Side-chain replacements in a nanobody against a DUF1488 domain-containing protein

The target is a DUF1488 domain-containing protein from unclassified Hyphomicrobiales.

Target sequence: MPLLTDPDSAFIRTERGVAFAMREGSTRQACLVTMEALQDMRTKYHADALETSEEEVFQARRPEIEAIARAKFDRGDLSDDGMVEVRAADIS

Starting nanobody, numbered sequentially along the chain: QVQLQESGGGTVQPGGSLKLSCSAAPEPTFRILSMGWFRQAPGQEREFVAGIMIVFGLIYYADSVKGRFTISRDNAMNAVYLQMNSVKAEDTAVYYCAASERSLVSEDEDKYDYWGQGTQVTVSS

The two are predicted to dock like this:
Amino acid sequence: MPLLTDPDSAFIRTERGVAFAMREGSTRQACLVTMEALQDMRTKYHADALETSEEEVFQARRPEIEAIARAKFDRGDLSDDGMVEVRAADIS
Amino acid sequence: QVQLQESGGGTVQPGGSLKLSCSAAPEPTFRILSMGWFRQAPGQEREFVAGIMIVFGLIYYADSVKGRFTISRDNAMNAVYLQMNSVKAEDTAVYYCAASERSLVSEDEDKYDYWGQGTQVTVSS
Repeated sequence: MPLLTDPDSAFIRTERGVAFAMREGSTRQACLVTMEALQDMRTKYHADALETSEEEVFQARRPEIEAIARAKFDRGDLSDDGMVEVRAADIS
Repeated sequence: QVQLQESGGGTVQPGGSLKLSCSAAPEPTFRILSMGWFRQAPGQEREFVAGIMIVFGLIYYADSVKGRFTISRDNAMNAVYLQMNSVKAEDTAVYYCAASERSLVSEDEDKYDYWGQGTQVTVSS
């Protein structure tokens, strides 16, 4: 069953990046987009708005981040603490 | 093996408050990555109440308890709590603590690896 956008859209800024959830049926799977990935996305896509926060980048790019998380989940790519991590290496 | 133990159950009047606790012991508890609460009223299936993902504190509630119940945890990650406010007769149930070794919160009981024995909450006037 694919990961889908969580209707609650909750997220938390952390020192590691932005933590959020996606849904597989009635299950909410923890996901994280790393601080480095958000900084790379800011450089690549938001260079003309340098004061954009990592949270703002996450909100602006959430569909792309979630697509990467979905692909990683589908292939079983989970971190040691059972999360789907979108890392800088995953940003094309 | 991880053992979960609930406490704090009892009788409370409608509109009142009650705080449930769940502790994980003996050890090691580092494999617990989410915890939550389910409840079962007489003649009903056990239903999800609230859950928390331990690492980052992402929290989810069943619609029936949103705004009235609050799940929280201590900083040592050894215990979770359920603060029950504005309780209703419909909240009468045995409340179970559950834990998972995965960073997930689910309404599906099969996603949880460990369960407590339950604590009774009775809302009566």

All structures and changes in binding described here are computed, not measured.

F56M + D108N is predicted to leave binding about unchanged. In CDR2, Met56 keeps the contacts of Phe56 with target Ala19 and Met83 but loses target Thr14. In CDR3, Asn108 only grazes target Ser26, as Asp108 does. The starting design remains the template, the running best on which each mutant is built.

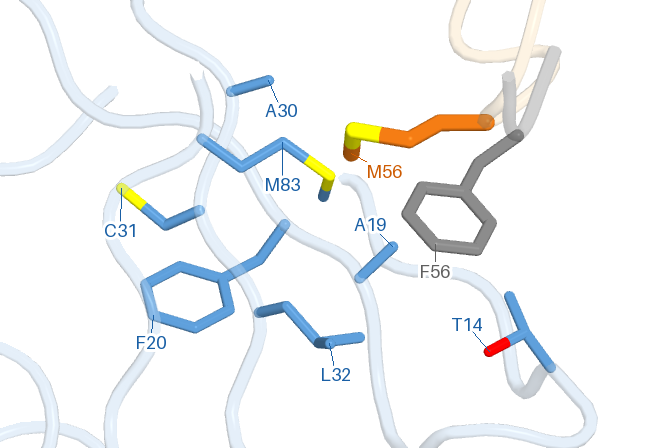
F56M beside target Thr14, Ala19 and Met83, with the old side chain gray, the new one orange and target residues blue. Dashes in these pictures mark polar contacts in a single prediction; only those that persist from model to model count as bonds in the text.

Y60S + V105P is computed to be strongly unfavorable and yields no reliable pose. In the template, Tyr60 of CDR2 lies against target Arg28, and Val105 of CDR3 pairs with that residue's backbone. Serine is much shorter and proline lacks a backbone NH, so both contacts may suffer.

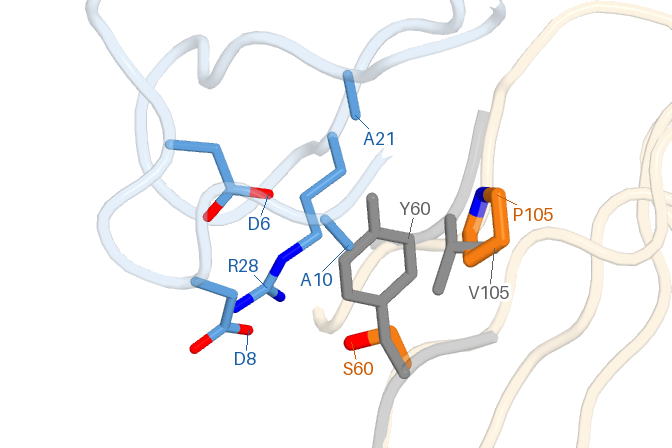
Y60S + V105P laid onto the template pose, near target Ala21 and Arg28.

F56N + Y60H is predicted to bind about as well as the template, which is retained. Asn56 packs only on target Ala19, while His60 stays against target Arg28 and adds a hydrogen bond to it. The changes may offset each other, or both may matter little.

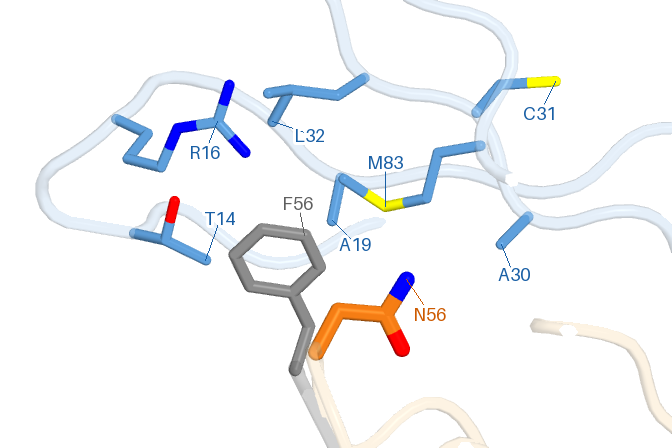
F56N with target Thr14, Ala19 and Met83.

L33Y + L58F is predicted to improve binding and becomes the template. Tyr33 in CDR1 rests on target Asp81, as leucine did. Phe58 in CDR2 adds target Ala19 to the contacts with target Ile12 and Phe20, and binder Ser103 gains backbone hydrogen bonds with target Gln29 and Gly82. A broad ring plausibly covers the nonpolar strand surface better, although neither replacement is tested alone.

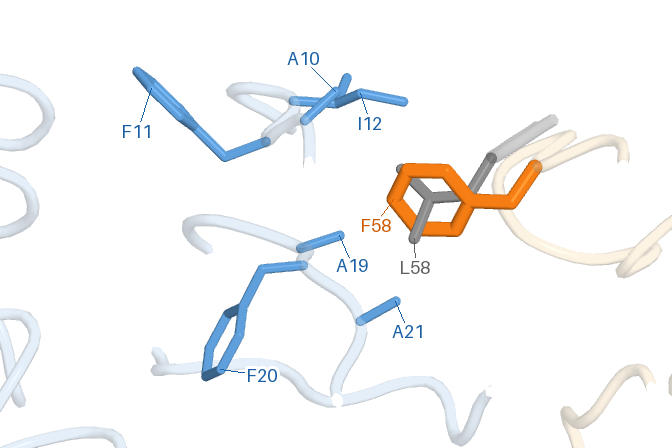
L58F with target Ile12, Ala19 and Phe20.

Y60D + S103Y + E107L is computed to be roughly neutral and is not adopted. Asp60 trades packing on target Arg28 for a salt bridge with target Arg23. In CDR3, Tyr103 packs on target Ala30, Asp81 and Met83 but lacks the serine's bonds to target Gln29 and Gly82. Leu107 preserves backbone pairing with target Ser26, which needs no glutamate side chain.

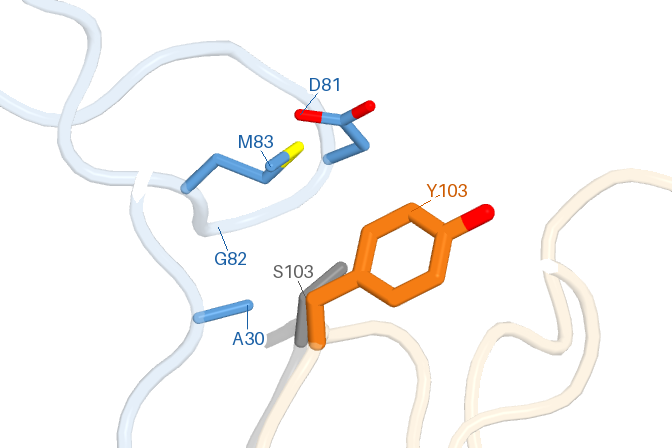
S103Y with target Ala30, Asp81 and Met83.

R102K + S103Y + L104R, all in CDR3, is predicted to bind better and is the new template. Lys102 gives up the arginine's contacts with target Gln29 and Leu78, instead hydrogen bonding to the backbone of target Asp80 and packing on target Gly82. Tyr103 again covers target Ala30, Asp81 and Met83, and Arg104 replaces leucine against target Thr27. Closer engagement of the acidic target loop may explain the gain, but S103Y also occurs in the preceding neutral mutant and cannot take sole credit.

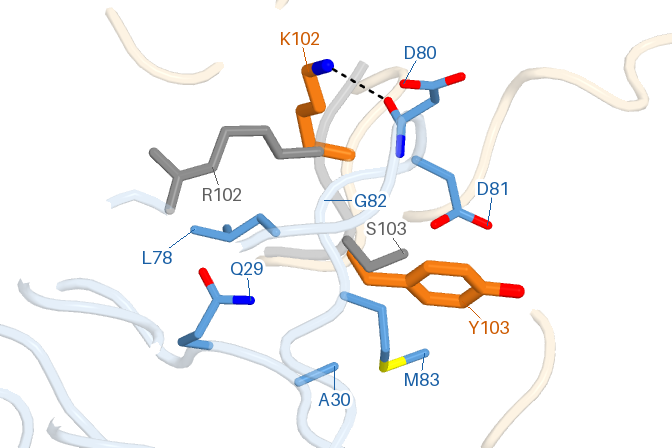
S103Y and R102K with target Gln29, Ala30, Asp80, Asp81 and Met83.

F58D + Y60R + Y103F + E107D is predicted to impair binding severely, and no dependable pose emerges. Asp58 would put a charge where the template ring covers target Ala10, Phe11, Ile12, Ala19 and Phe20. Arg60 could also repel target Arg28. Both seem likelier causes than the conservative replacements at 103 and 107.

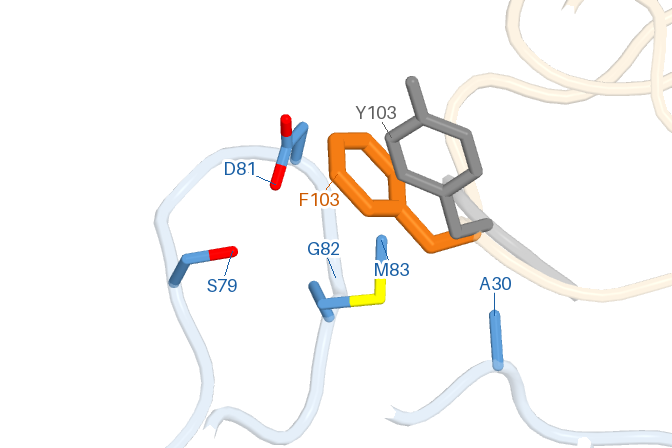
Y103F laid onto the template pose, with target Ala30, Asp81 and Met83.

Y33E + F56Y + Y103F + S106H is computed to be highly unfavorable. Tyr56 and Phe103 preserve their contacts, and His106 in CDR3 still packs on and hydrogen bonds to target Thr27. Glu33, however, brings a negative charge close to target Asp81, making repulsion a plausible contributor.

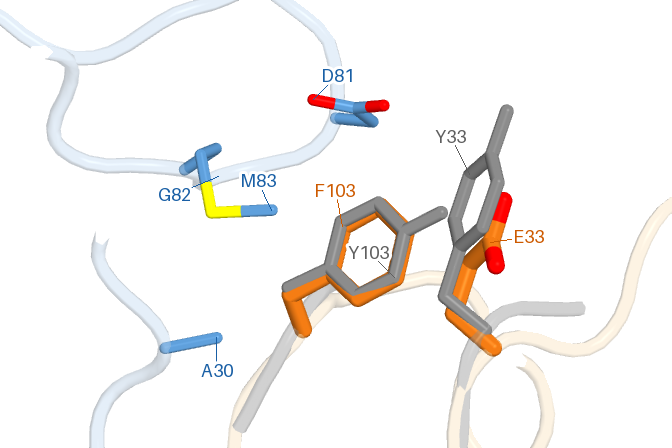
Y103F and Y33E with target Asp81, Ala30 and Met83.

M53E + Y103W + R104W + V105W is predicted to bind far worse. Glu53 in CDR2 loses the methionine's packing on target Arg28 and Ala30. The tryptophans keep the existing contacts, with Trp103 also reaching target Gly82 and Trp105 reaching target Ala21. The added bulk may be unhelpful, or may fail to offset the loss at 53.

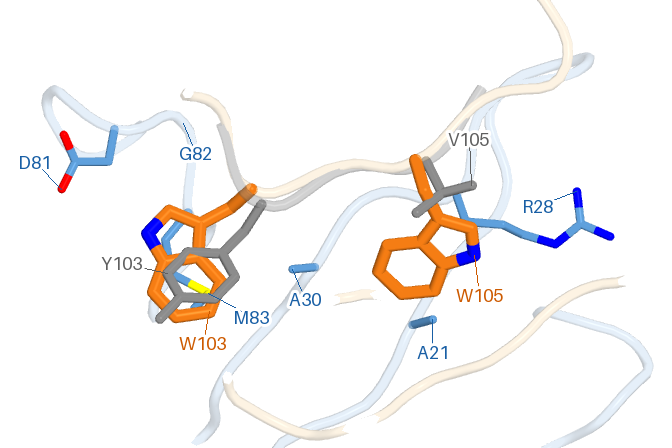
Y103W and V105W with target Ala21, Arg28, Ala30 and Gly82.

A large loss of binding is predicted for F58L + Y103H + S106I, whose pose is uncertain. The mutant shrinks the side chain on the target strands, puts a more polar ring by target Met83 and removes the hydroxyl beside target Thr27. Their separate effects are unresolved.

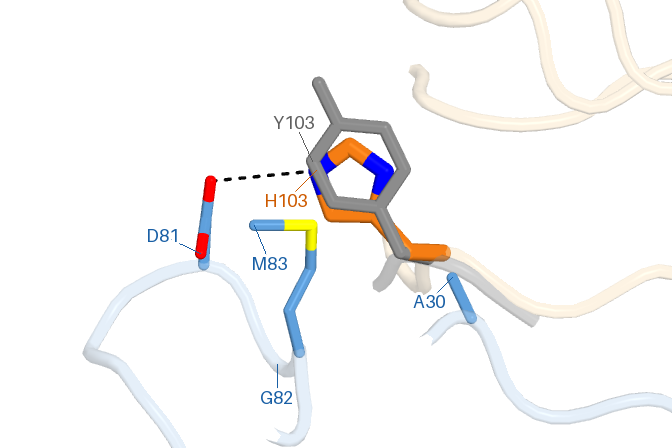
Y103H with target Ala30, Asp81 and Met83.

Y33N + Y60Q + Y103R + S106Q is predicted to impair binding greatly. Asn33 and Gln60 scarcely reach target Asp81 and Arg28, respectively. Gln106 loses the hydrogen bond to target Thr27, and binder Glu107 no longer pairs with target Ser26. New salt bridges, from Arg103 to target Asp81 and from binder Arg104 to target Glu24, apparently cannot compensate.

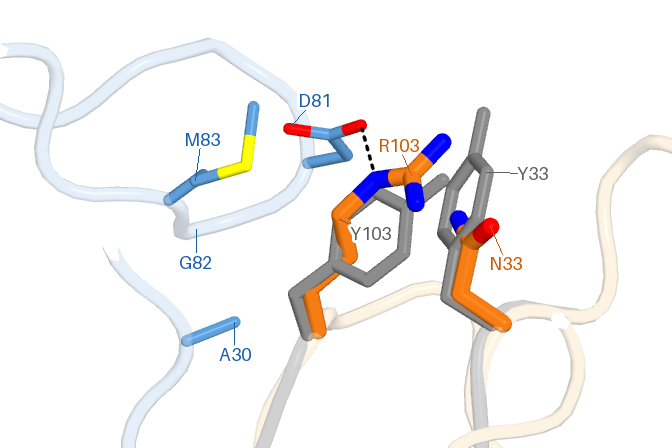
Y103R and Y33N with target Ala30, Asp81 and Met83.

Y33F + F58H + Y60W + D108S is computed to be very unfavorable. Phe33 stays on target Asp81, and His58, Trp60 and Ser108 form hydrogen bonds to target Ala19, Asp6 and Ser26, respectively. Yet His58 packs only on target Ile12 and Ala19, and binder Phe56 loses target Ile12. Nonpolar coverage may matter more here than added polar bonds.

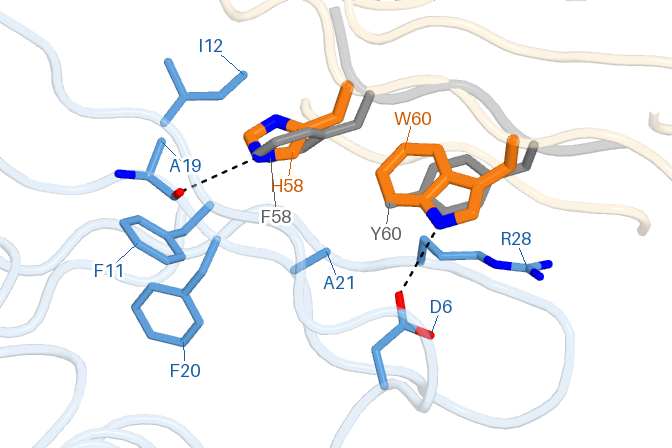
F58H and Y60W with target Asp6, Ile12, Ala19 and Arg28.

F58R + E101S + Y103L + S106G is predicted to bind much worse and has no trustworthy pose. Arg58 would bring charge to the nonpolar strand surface, while Leu103 and Gly106 remove the ring by target Met83 and the hydroxyl by target Thr27. The replaced Glu101 of CDR3 only brushes target Asp81 in the template.

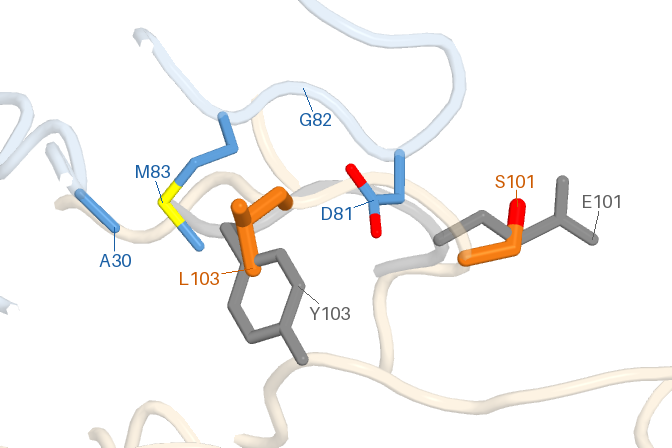
Y103L and E101S laid onto the template pose, with target Ala30, Asp81 and Met83.

F30S + Y103F is computed to be essentially neutral, and the template stands. Position 30 in CDR1 makes no stable target contact with either side chain, and Phe103 reproduces the tyrosine's contacts. The hydroxyl therefore seems dispensable, suggesting that the earlier losses with Y103F arise from its companion replacements.

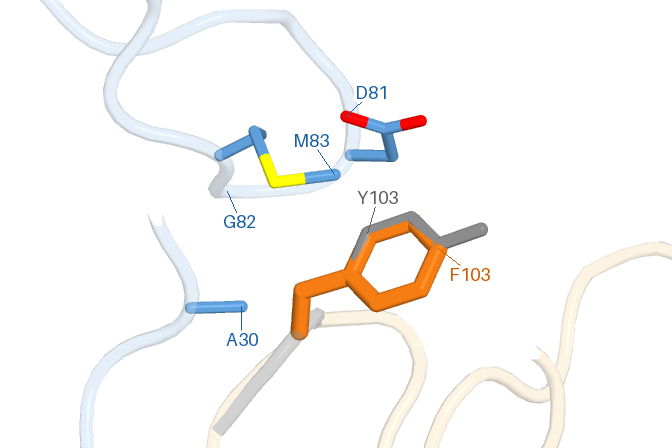
Y103F with target Ala30, Asp81 and Met83.

Y33H + F56L + R104H + S106I is predicted to impair binding sharply. His33 hardly reaches target Asp81, and Leu56 retains only target Ala19. His104 and Ile106 both leave target Thr27, and binder Glu107 loses its pairing with target Ser26. Because Asn56 is tolerated in a neutral mutant with similarly sparse contact, the loosened CDR3 is a likelier cause than Leu56.

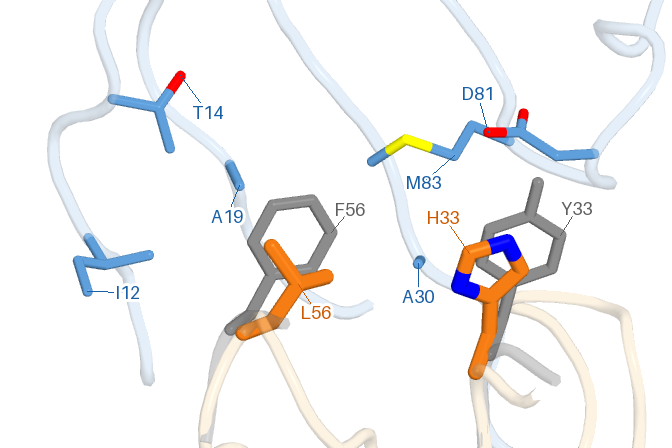
F56L and Y33H with target Ile12, Thr14, Ala19, Asp81 and Met83.

Y33W + Y103L + E107D + D108P is predicted to bind far worse, in a different pose. Trp33 moves from target Asp81 to target Asp8, Ala10, Ala21 and Arg28. Leu103 abandons its backbone pairing for target Ala10, Phe11 and Ile12, while Asp107 and Pro108 make no lasting contact. Which replacement drives the shift is unclear.

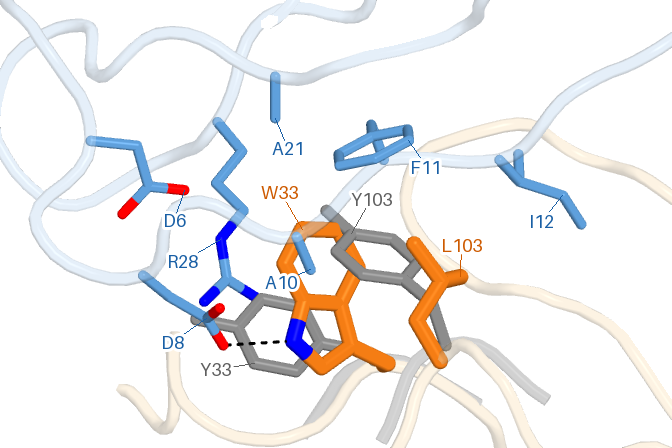
Y103L and Y33W near target Asp8, Ala10, Phe11 and Ile12, with the old binder laid onto the new pose.

P28K + Y33R + I54P + Y103F is computed to be favorable and is carried forward. Arg33 keeps the packing on target Asp81 and adds a salt bridge, and binder Lys102 now packs there too. Phe103 retains its contacts, while positions 28 in CDR1 and 54 in CDR2 have no steady target contact before or after. Charge pairing is the likeliest explanation, consistent with the predicted loss for the Glu33 mutant, although indirect effects of Lys28 or Pro54 are not excluded.

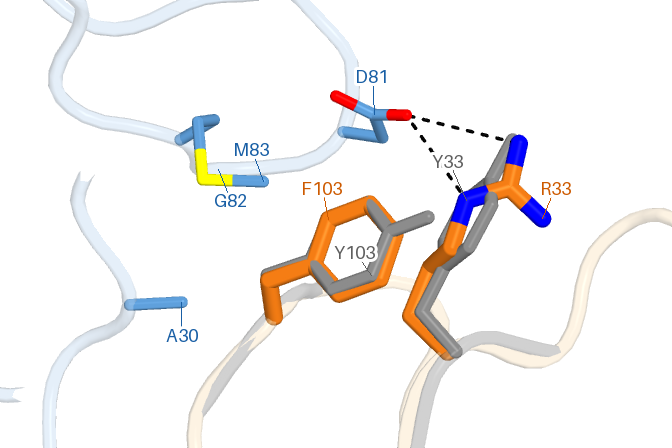
Y103F and Y33R with target Ala30, Asp81 and Met83.

This mutant, P28K + L33R + I54P + L58F + R102K + S103F + L104R relative to the start, is the best overall. It is predicted to bind far better than the starting nanobody, with a confidently modelled interface.

Final sequence: QVQLQESGGGTVQPGGSLKLSCSAAPEKTFRIRSMGWFRQAPGQEREFVAGIMPVFGFIYYADSVKGRFTISRDNAMNAVYLQMNSVKAEDTAVYYCAASEKFRVSEDEDKYDYWGQGTQVTVSS

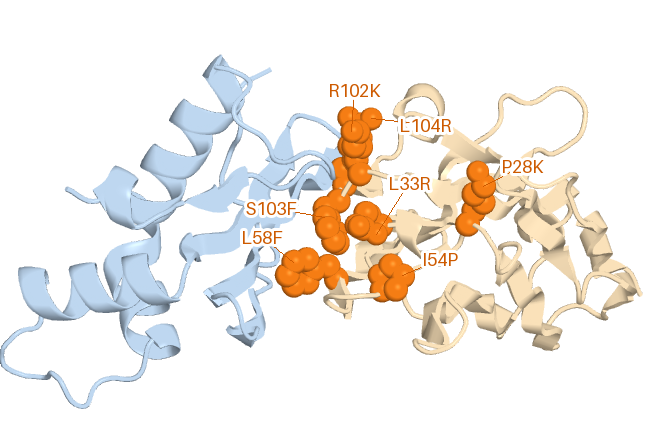
The final complex, with the target pale blue, the binder pale orange and side chains that differ from the start as orange spheres.

For this target, the predictions favor a CDR3 whose backbone at 103, 105 and 107 pairs with target Ala30 and Asp81, Arg28, and Ser26, respectively. They favor phenylalanine or tyrosine at binder position 103, phenylalanine at 58 over the nonpolar strands around target Ile12 and Ala19, and Arg33 and Lys102 beside the acidic target loop. Binder Ser106 and Arg104 against target Thr27, and Met53 against target Arg28 and Ala30, are worth keeping. Binder positions 56 and 60 accept some substitution.

The predictions argue against acid at binder positions 33 or 53, charged or polar side chains at 58, proline at 105 and any tested replacement of Ser106. Each of these appears only alongside other replacements, so its individual cost remains an inference.